The target was the bacterial cytotoxic translational repressor of a toxin-antitoxin stability system.

Target sequence: MKPISYTRAAIKALQRMPANTSARIVGKIEAYAADPASQANNVKALKGRDGIRLRVGDWRVIMEDGVVLAVLEIGPRGGVYE

Starting nanobody: EVQLVESGGGLVQPGRSLTLSCAASGFTFSSYDMTWYRQAPGKQRELVAFIGGGTTYKADSVKGRFTISRDNAKNSIYLQMNSLRPEDTALYYCAADKPDDLIVIGKADYWGQGTQVTVSS

This is the structural model for those sequences.
């Protein structure tokens, strides 16, 4: 499984969520880190910048998939990461 | 010489509480991020709680039951564990990292040796 890092902003976002919501999001991030193909239907490349967007229900996770999978932002659809 | 020394582990019944301590020396304690991890036999090491940069974080499995705190005057962090369950049985470690924009799970500058917590009837 590829190593995962989180920004402090992403950590704060996860902490503010209900436990079931953050658990779903973390589970999908980990599934992507283990096997990106398993999440292909939930992933889009970002337009105009490096990185990907992972969809988890009404939430969006902005990541950069390098040697380490870097989780940069987590926010609701149409939310804070625009 | 950097040292992180955990204490407070033990055998307790389900539903009871324990407080773990981690005493630090050999570095500027107040400037480091501090984390509790745990590892049960045959399981992967799991982040339990984090404190640093005005932020705390707790794993979903312990939200509402565990609390991390720090006392910079005593160079120590604490993990208050309430409503303990058998699945909380593990070796608990503290870890220290210099602050960074990114927090890499499972990686730290310094690690303690661990203190065993066993929750059983």
């Amino acid at each position: 499984m590829k190593p995962i890092s989180y920004t402090r902003a992403a950590i704060k976002a996860l902490q503010r969520m209900p436990a079931n919501t953050s658990a779903r999001i973390v589970g999908k991030i980990e599934a992507y880190a283990a096997d990106p193909a398993s999440q292909a239907n939930n992933v889009k490349a970002l337009k105009g910048r490096d990185g990907i967007r992972l969809r988890v229900g009404d939430w969006r996770v902005i990541m950069e998939d390098g040697v380490v999978l870097a989780v940069l932002e987590i926010g609701p659809r149409g939310g804070v990461y625009e | 010489e950097v040292q992180l020394v955990e204490s407070g582990g033990g055998l307790v019944q389900p539903g009871r509480s324990l407080t773990l301590s981690c005493a630090a020396s050999g570095f500027t304690f107040s400037s480091y991020d501090m984390t509790w991890y745990r590892q049960a036999p045959g399981k992967q090491r799991e982040l339990v709680a984090f404190i640093g940069g005005g932020t705390t974080y707790k794993a979903d499995s312990v939200k509402g039951r565990f609390t991390i705190s720090r006392d910079n005057a005593k160079n120590s962090i604490y993990l208050q564990m309430n409503s303990l369950r058998p699945e909380d049985t593990a070796l608990y470690y503290c870890a220290a990292d210099k602050p960074d924009d990114l927090i890499v799970i499972g990686k730290a500058d310094y690690w303690g040796q661990g203190t065993q917590v066993t929750v059983s009837s």

All structures and binding outcomes here are computed predictions, not measurements.

The first variant carried Ile103Leu in the nanobody's CDR3, where the isoleucine formed a backbone-to-backbone hydrogen bond with target Tyr6. It ranked worse than the starting nanobody, which remained the working design. The leucine could not be placed with confidence. Since either residue can make a backbone bond, the loss may have reflected side-chain shape.

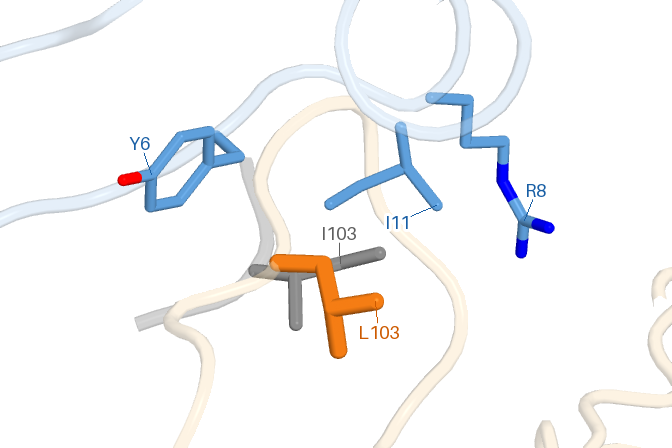
Ile103Leu near target Tyr6, Arg8 and Ile11, with the old side chain in gray, the new one in orange and target residues in blue. Only one of the repeated predictions is pictured each time, with dashes for its possible hydrogen bonds; a bond that most other predictions lack is treated as absent in the text.

Tyr57Phe removed the hydroxyl from a CDR2 tyrosine that rested against Ile11, Leu14 and Gln15 on a target helix. The replacement was predicted to impair binding and was dropped. No reliable pose emerged, but the result suggested that an aromatic ring alone was not enough here.

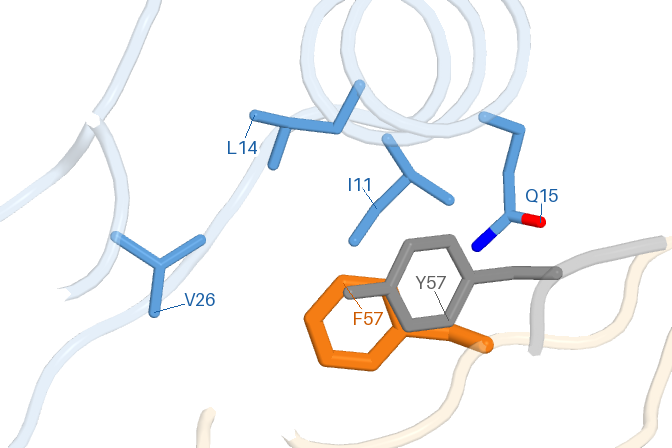
Tyr57Phe with target Ile11, Leu14, Gln15 and Val26.

Ile103Met put a flexible, unbranched side chain on the residue whose backbone paired with target Tyr6. This variant was inferior by the score and was not kept. Its contacts were uncertain. Methionine is hydrophobic but lacks isoleucine's branch next to the backbone, which may have helped hold the chain extended against the target strand.

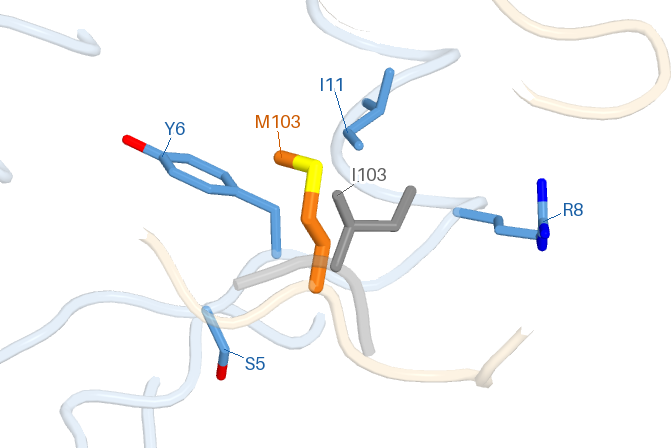
Ile103Met with target Ser5, Tyr6, Arg8 and Ile11.

Asp100Ser changed a CDR3 residue that hydrogen-bonded to target Arg8 through its backbone. The variant ranked better and became the working design. Serine kept the same bond, so the contacts did not explain the gain. A small, neutral side chain may simply have suited the loop.

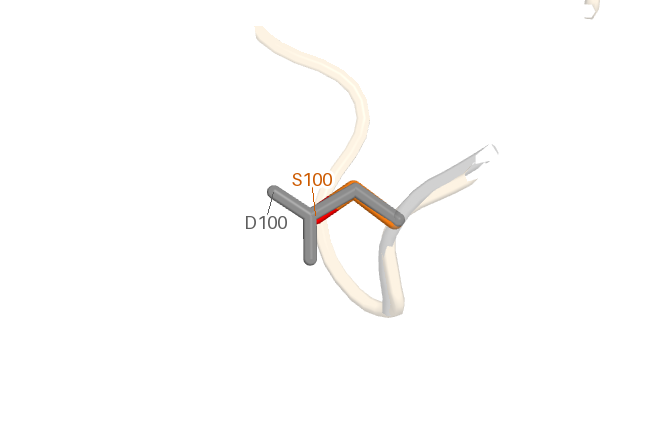
Asp100Ser, with no target residue near enough to be drawn.

With Ser100 in place, Ile103Lys introduced a positive charge at the backbone pairing with target Tyr6. It was predicted to bind far worse and was discarded. The model gave no dependable placement, though a charged group would plausibly fare poorly at a position suited to a hydrophobic one.

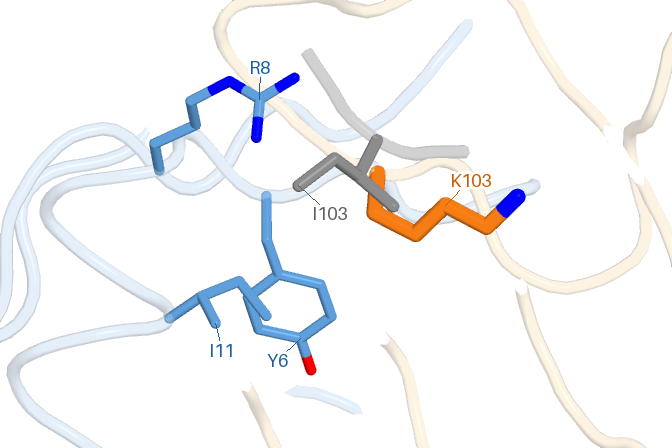
Ile103Lys laid onto the earlier design's pose, with target Tyr6, Arg8 and Ile11.

Ile105Leu altered a CDR3 residue that bonded backbone to backbone with target Ile4 and lay against target Tyr6. It ranked far worse, and isoleucine stayed. The new contacts could not be established. Because the two residues are isomers, the position of the branch probably mattered, whether for packing or for strand geometry.

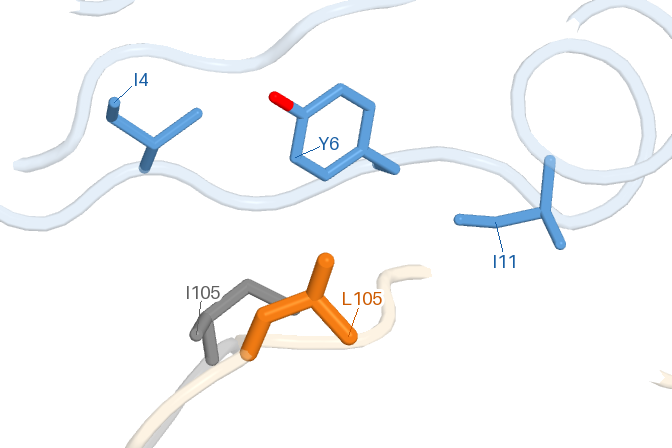
Ile105Leu with target Ile4, Tyr6 and Ile11.

Tyr57Phe was then made in the Ser100 background, again changing the ring that met target Ile11, Leu14 and Gln15. The variant was predicted to bind worse and was set aside. Its pose was again uncertain, but a loss in both backgrounds strengthened the inference that the hydroxyl contributed, even though no hydrogen bond to the target was identified for it.

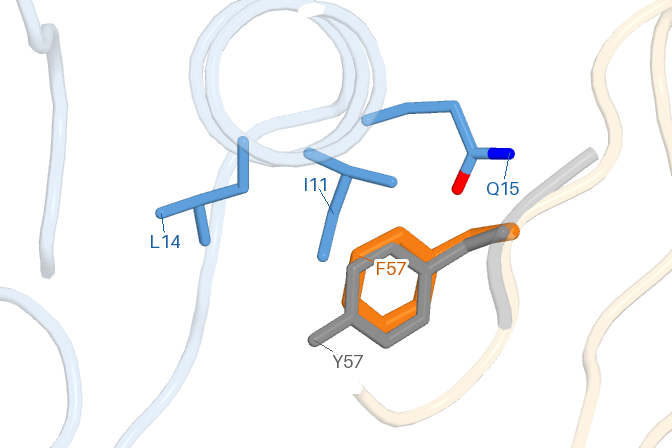
Tyr57Phe with target Ile11, Leu14 and Gln15.

Ile103Thr placed a smaller, polar side chain on the backbone partner of target Tyr6. By the score it was far inferior to the working design, which stayed as it was. No trustworthy pose was obtained. Threonine branches next to the backbone just as isoleucine does, so branching apparently did not suffice without hydrophobic bulk.

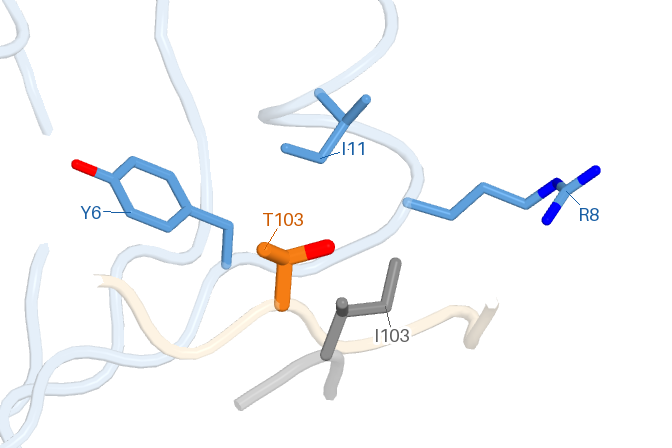
Ile103Thr with target Tyr6, Arg8 and Ile11.

Ile103Glu brought a negative charge to the same position opposite target Tyr6. It was predicted to impair binding severely and was rejected. The glutamate's position was unresolved. With lysine also disfavored, the likelier problem was the loss of a compact nonpolar group, whatever the sign of the charge.

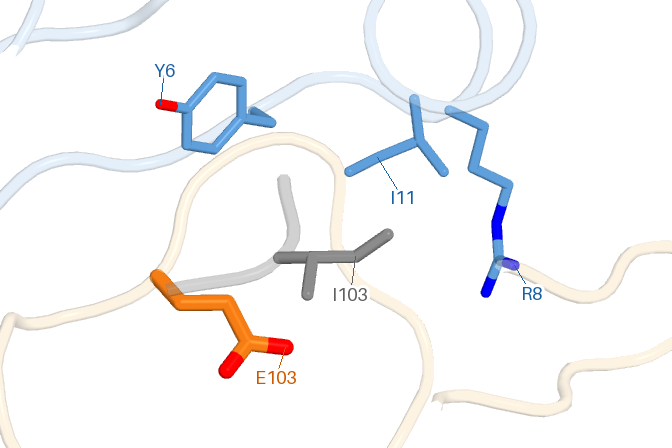
Ile103Glu laid onto the earlier design's pose, with target Tyr6, Arg8 and Ile11.

Pro99Ile replaced a CDR3 proline that only grazed target Arg8. This variant ranked far better, and Ile99 joined Ser100 in the working design. The new residue touched Arg8 just as lightly, but binder Ile103 now packed against that arginine. The benefit may therefore have been indirect: proline restricts the backbone, and its removal could have let the loop settle more closely on the target.

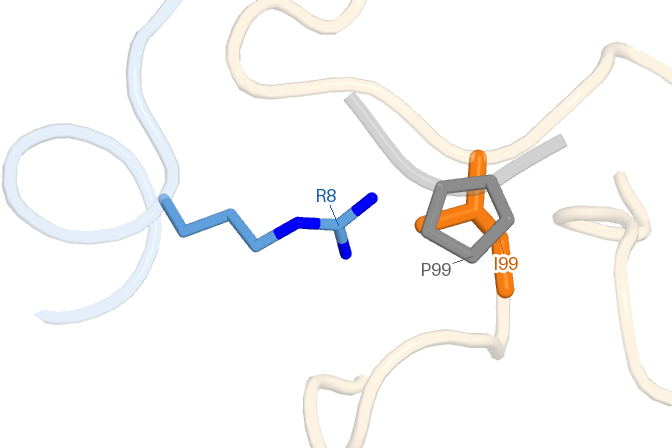
Pro99Ile with target Arg8.

Ile99Trp put a large aromatic ring where isoleucine had made glancing contact with target Arg8. The result was far inferior by the score, so Ile99 was retained. Tryptophan did pack against Arg8, so a fuller contact was no guarantee of a better rank. Its bulk may have strained the loop or disturbed the arginine's other interactions.

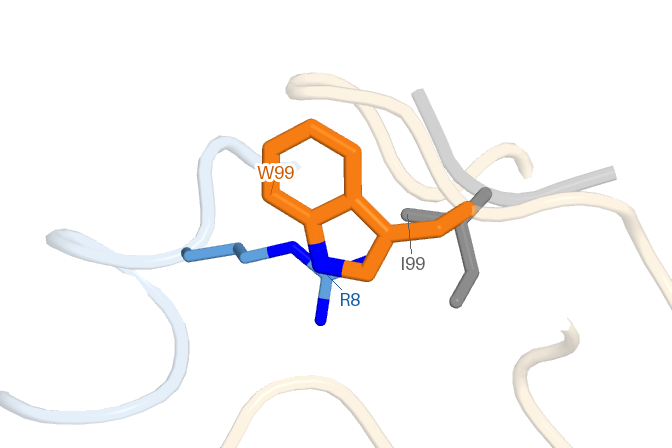
Ile99Trp with target Arg8.

Lys58Glu reversed the charge of a CDR2 residue whose backbone hydrogen-bonded to target Gln15. The replacement was predicted to improve binding and was carried forward with Ile99 and Ser100. Glutamate preserved the backbone bond and added a side-chain hydrogen bond to Gln15. A carboxylate is a good acceptor for a glutamine amide, which probably accounted for the gain.

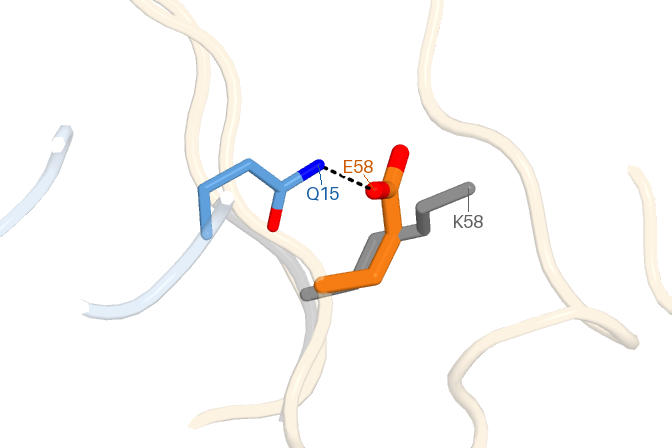
Lys58Glu with target Gln15.

Tyr57Gly removed the whole side chain that lay across target Ile11, Leu14 and Gln15. It ranked far worse and was not adopted. Although the variant could not be modeled confidently, glycine would be expected to leave that helix surface uncovered and make CDR2 more flexible.

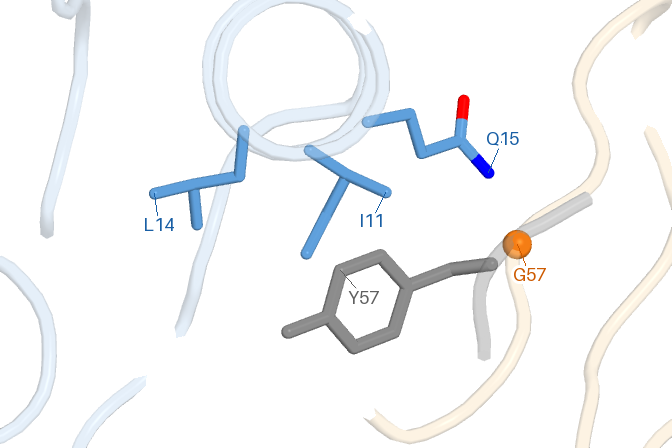
Tyr57Gly with target Ile11, Leu14 and Gln15.

Leu102Thr shortened a CDR3 side chain that leaned on target Thr7. Predicted binding was essentially unchanged, and the working design kept leucine. Threonine contacted both Tyr6 and Thr7 of the target, which may have offset the hydrophobic surface given up.

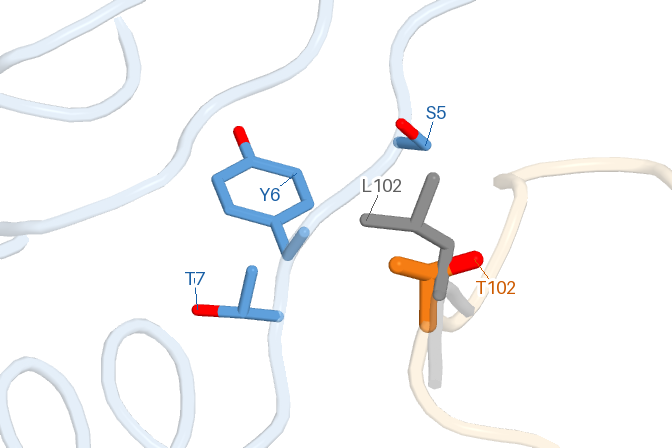
Leu102Thr with target Ser5, Tyr6 and Thr7.

Ile103Trp enlarged a residue that by then packed against target Arg8 as well as pairing with the backbone of Tyr6. The variant was predicted to bind far worse and was dropped. Its geometry remained in doubt, but the indole was probably too large for a space that suited isoleucine.

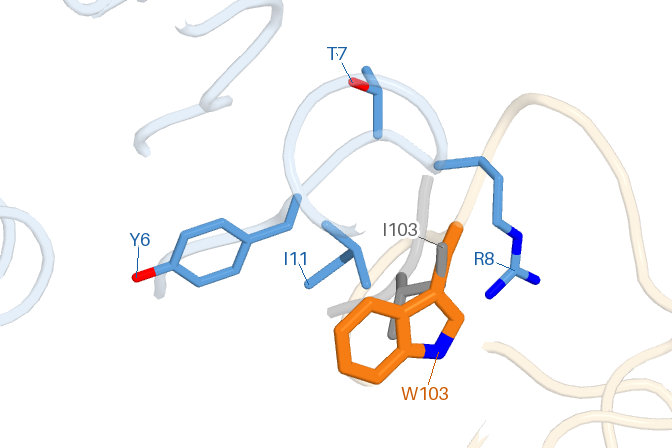
Ile103Trp with target Tyr6, Thr7, Arg8 and Ile11.

Asp101His changed a CDR3 aspartate that only brushed target Tyr6, Thr7 and Arg8. It ranked far worse, leaving the working design unchanged. There was no reliable pose for histidine, and the aspartate's faint contacts did not explain so large a loss. Aspartate may have supported the loop's shape or complemented the charge of target Arg8.

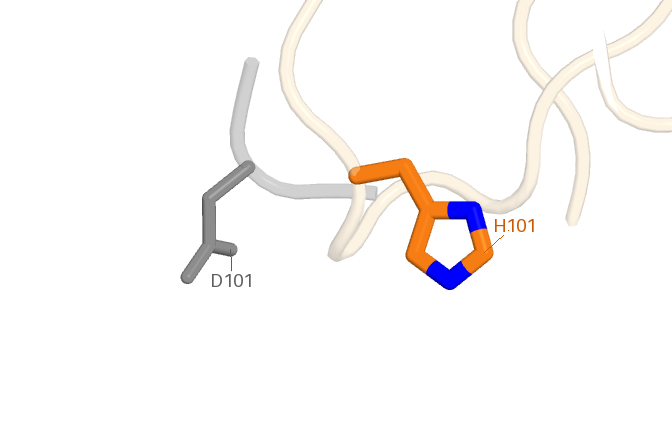
Asp101His, with no target residue close enough to be shown.

The best design overall was Lys58Glu/Pro99Ile/Asp100Ser. It ranked far better than the starting nanobody, and its interface was predicted with moderate confidence.

Final sequence: EVQLVESGGGLVQPGRSLTLSCAASGFTFSSYDMTWYRQAPGKQRELVAFIGGGTTYEADSVKGRFTISRDNAKNSIYLQMNSLRPEDTALYYCAADKISDLIVIGKADYWGQGTQVTVSS

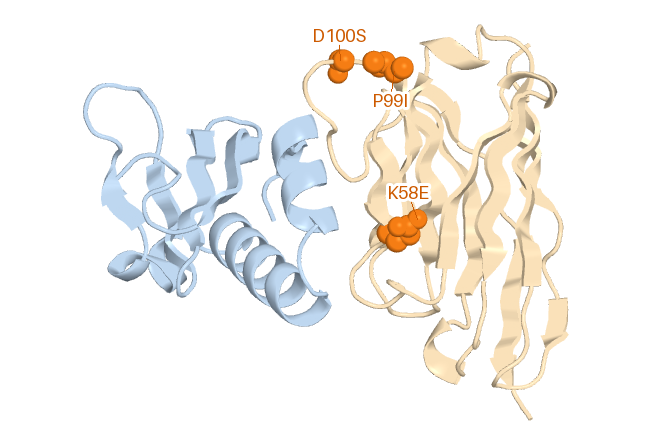
The final complex, with the target in pale blue, the binder in pale orange and side chains that differ from the start as orange spheres.

The predictions favored a binder whose CDR3 ran along the target strand from Ile4 to Tyr6, with backbone bonds from binder Ile103 and Ile105 and with binder Val104 against target Ser5. Isoleucine was preferred even over leucine at both 103 and 105, and charged, polar or bulky residues at 103 were especially costly. Target Arg8 was held by a salt bridge from binder Asp33, backbone bonds from Gly52 and Ser100, and packing from Ile103. Nearby, the binder did best with isoleucine rather than proline or tryptophan at 99, serine rather than aspartate at 100, and aspartate rather than histidine at 101. Position 102 accepted leucine or threonine.

On the target's helices, the predictions favored a full tyrosine at binder position 57, where phenylalanine and especially glycine fell short, and a glutamate at 58 to accept a hydrogen bond from target Gln15. Binder Thr55 lay against target Ile11 and Lys12, while framework Asp60 and Lys63 supplied hydrogen bonds to target Ser22 and the nearby backbone, although none of these three binder positions was varied.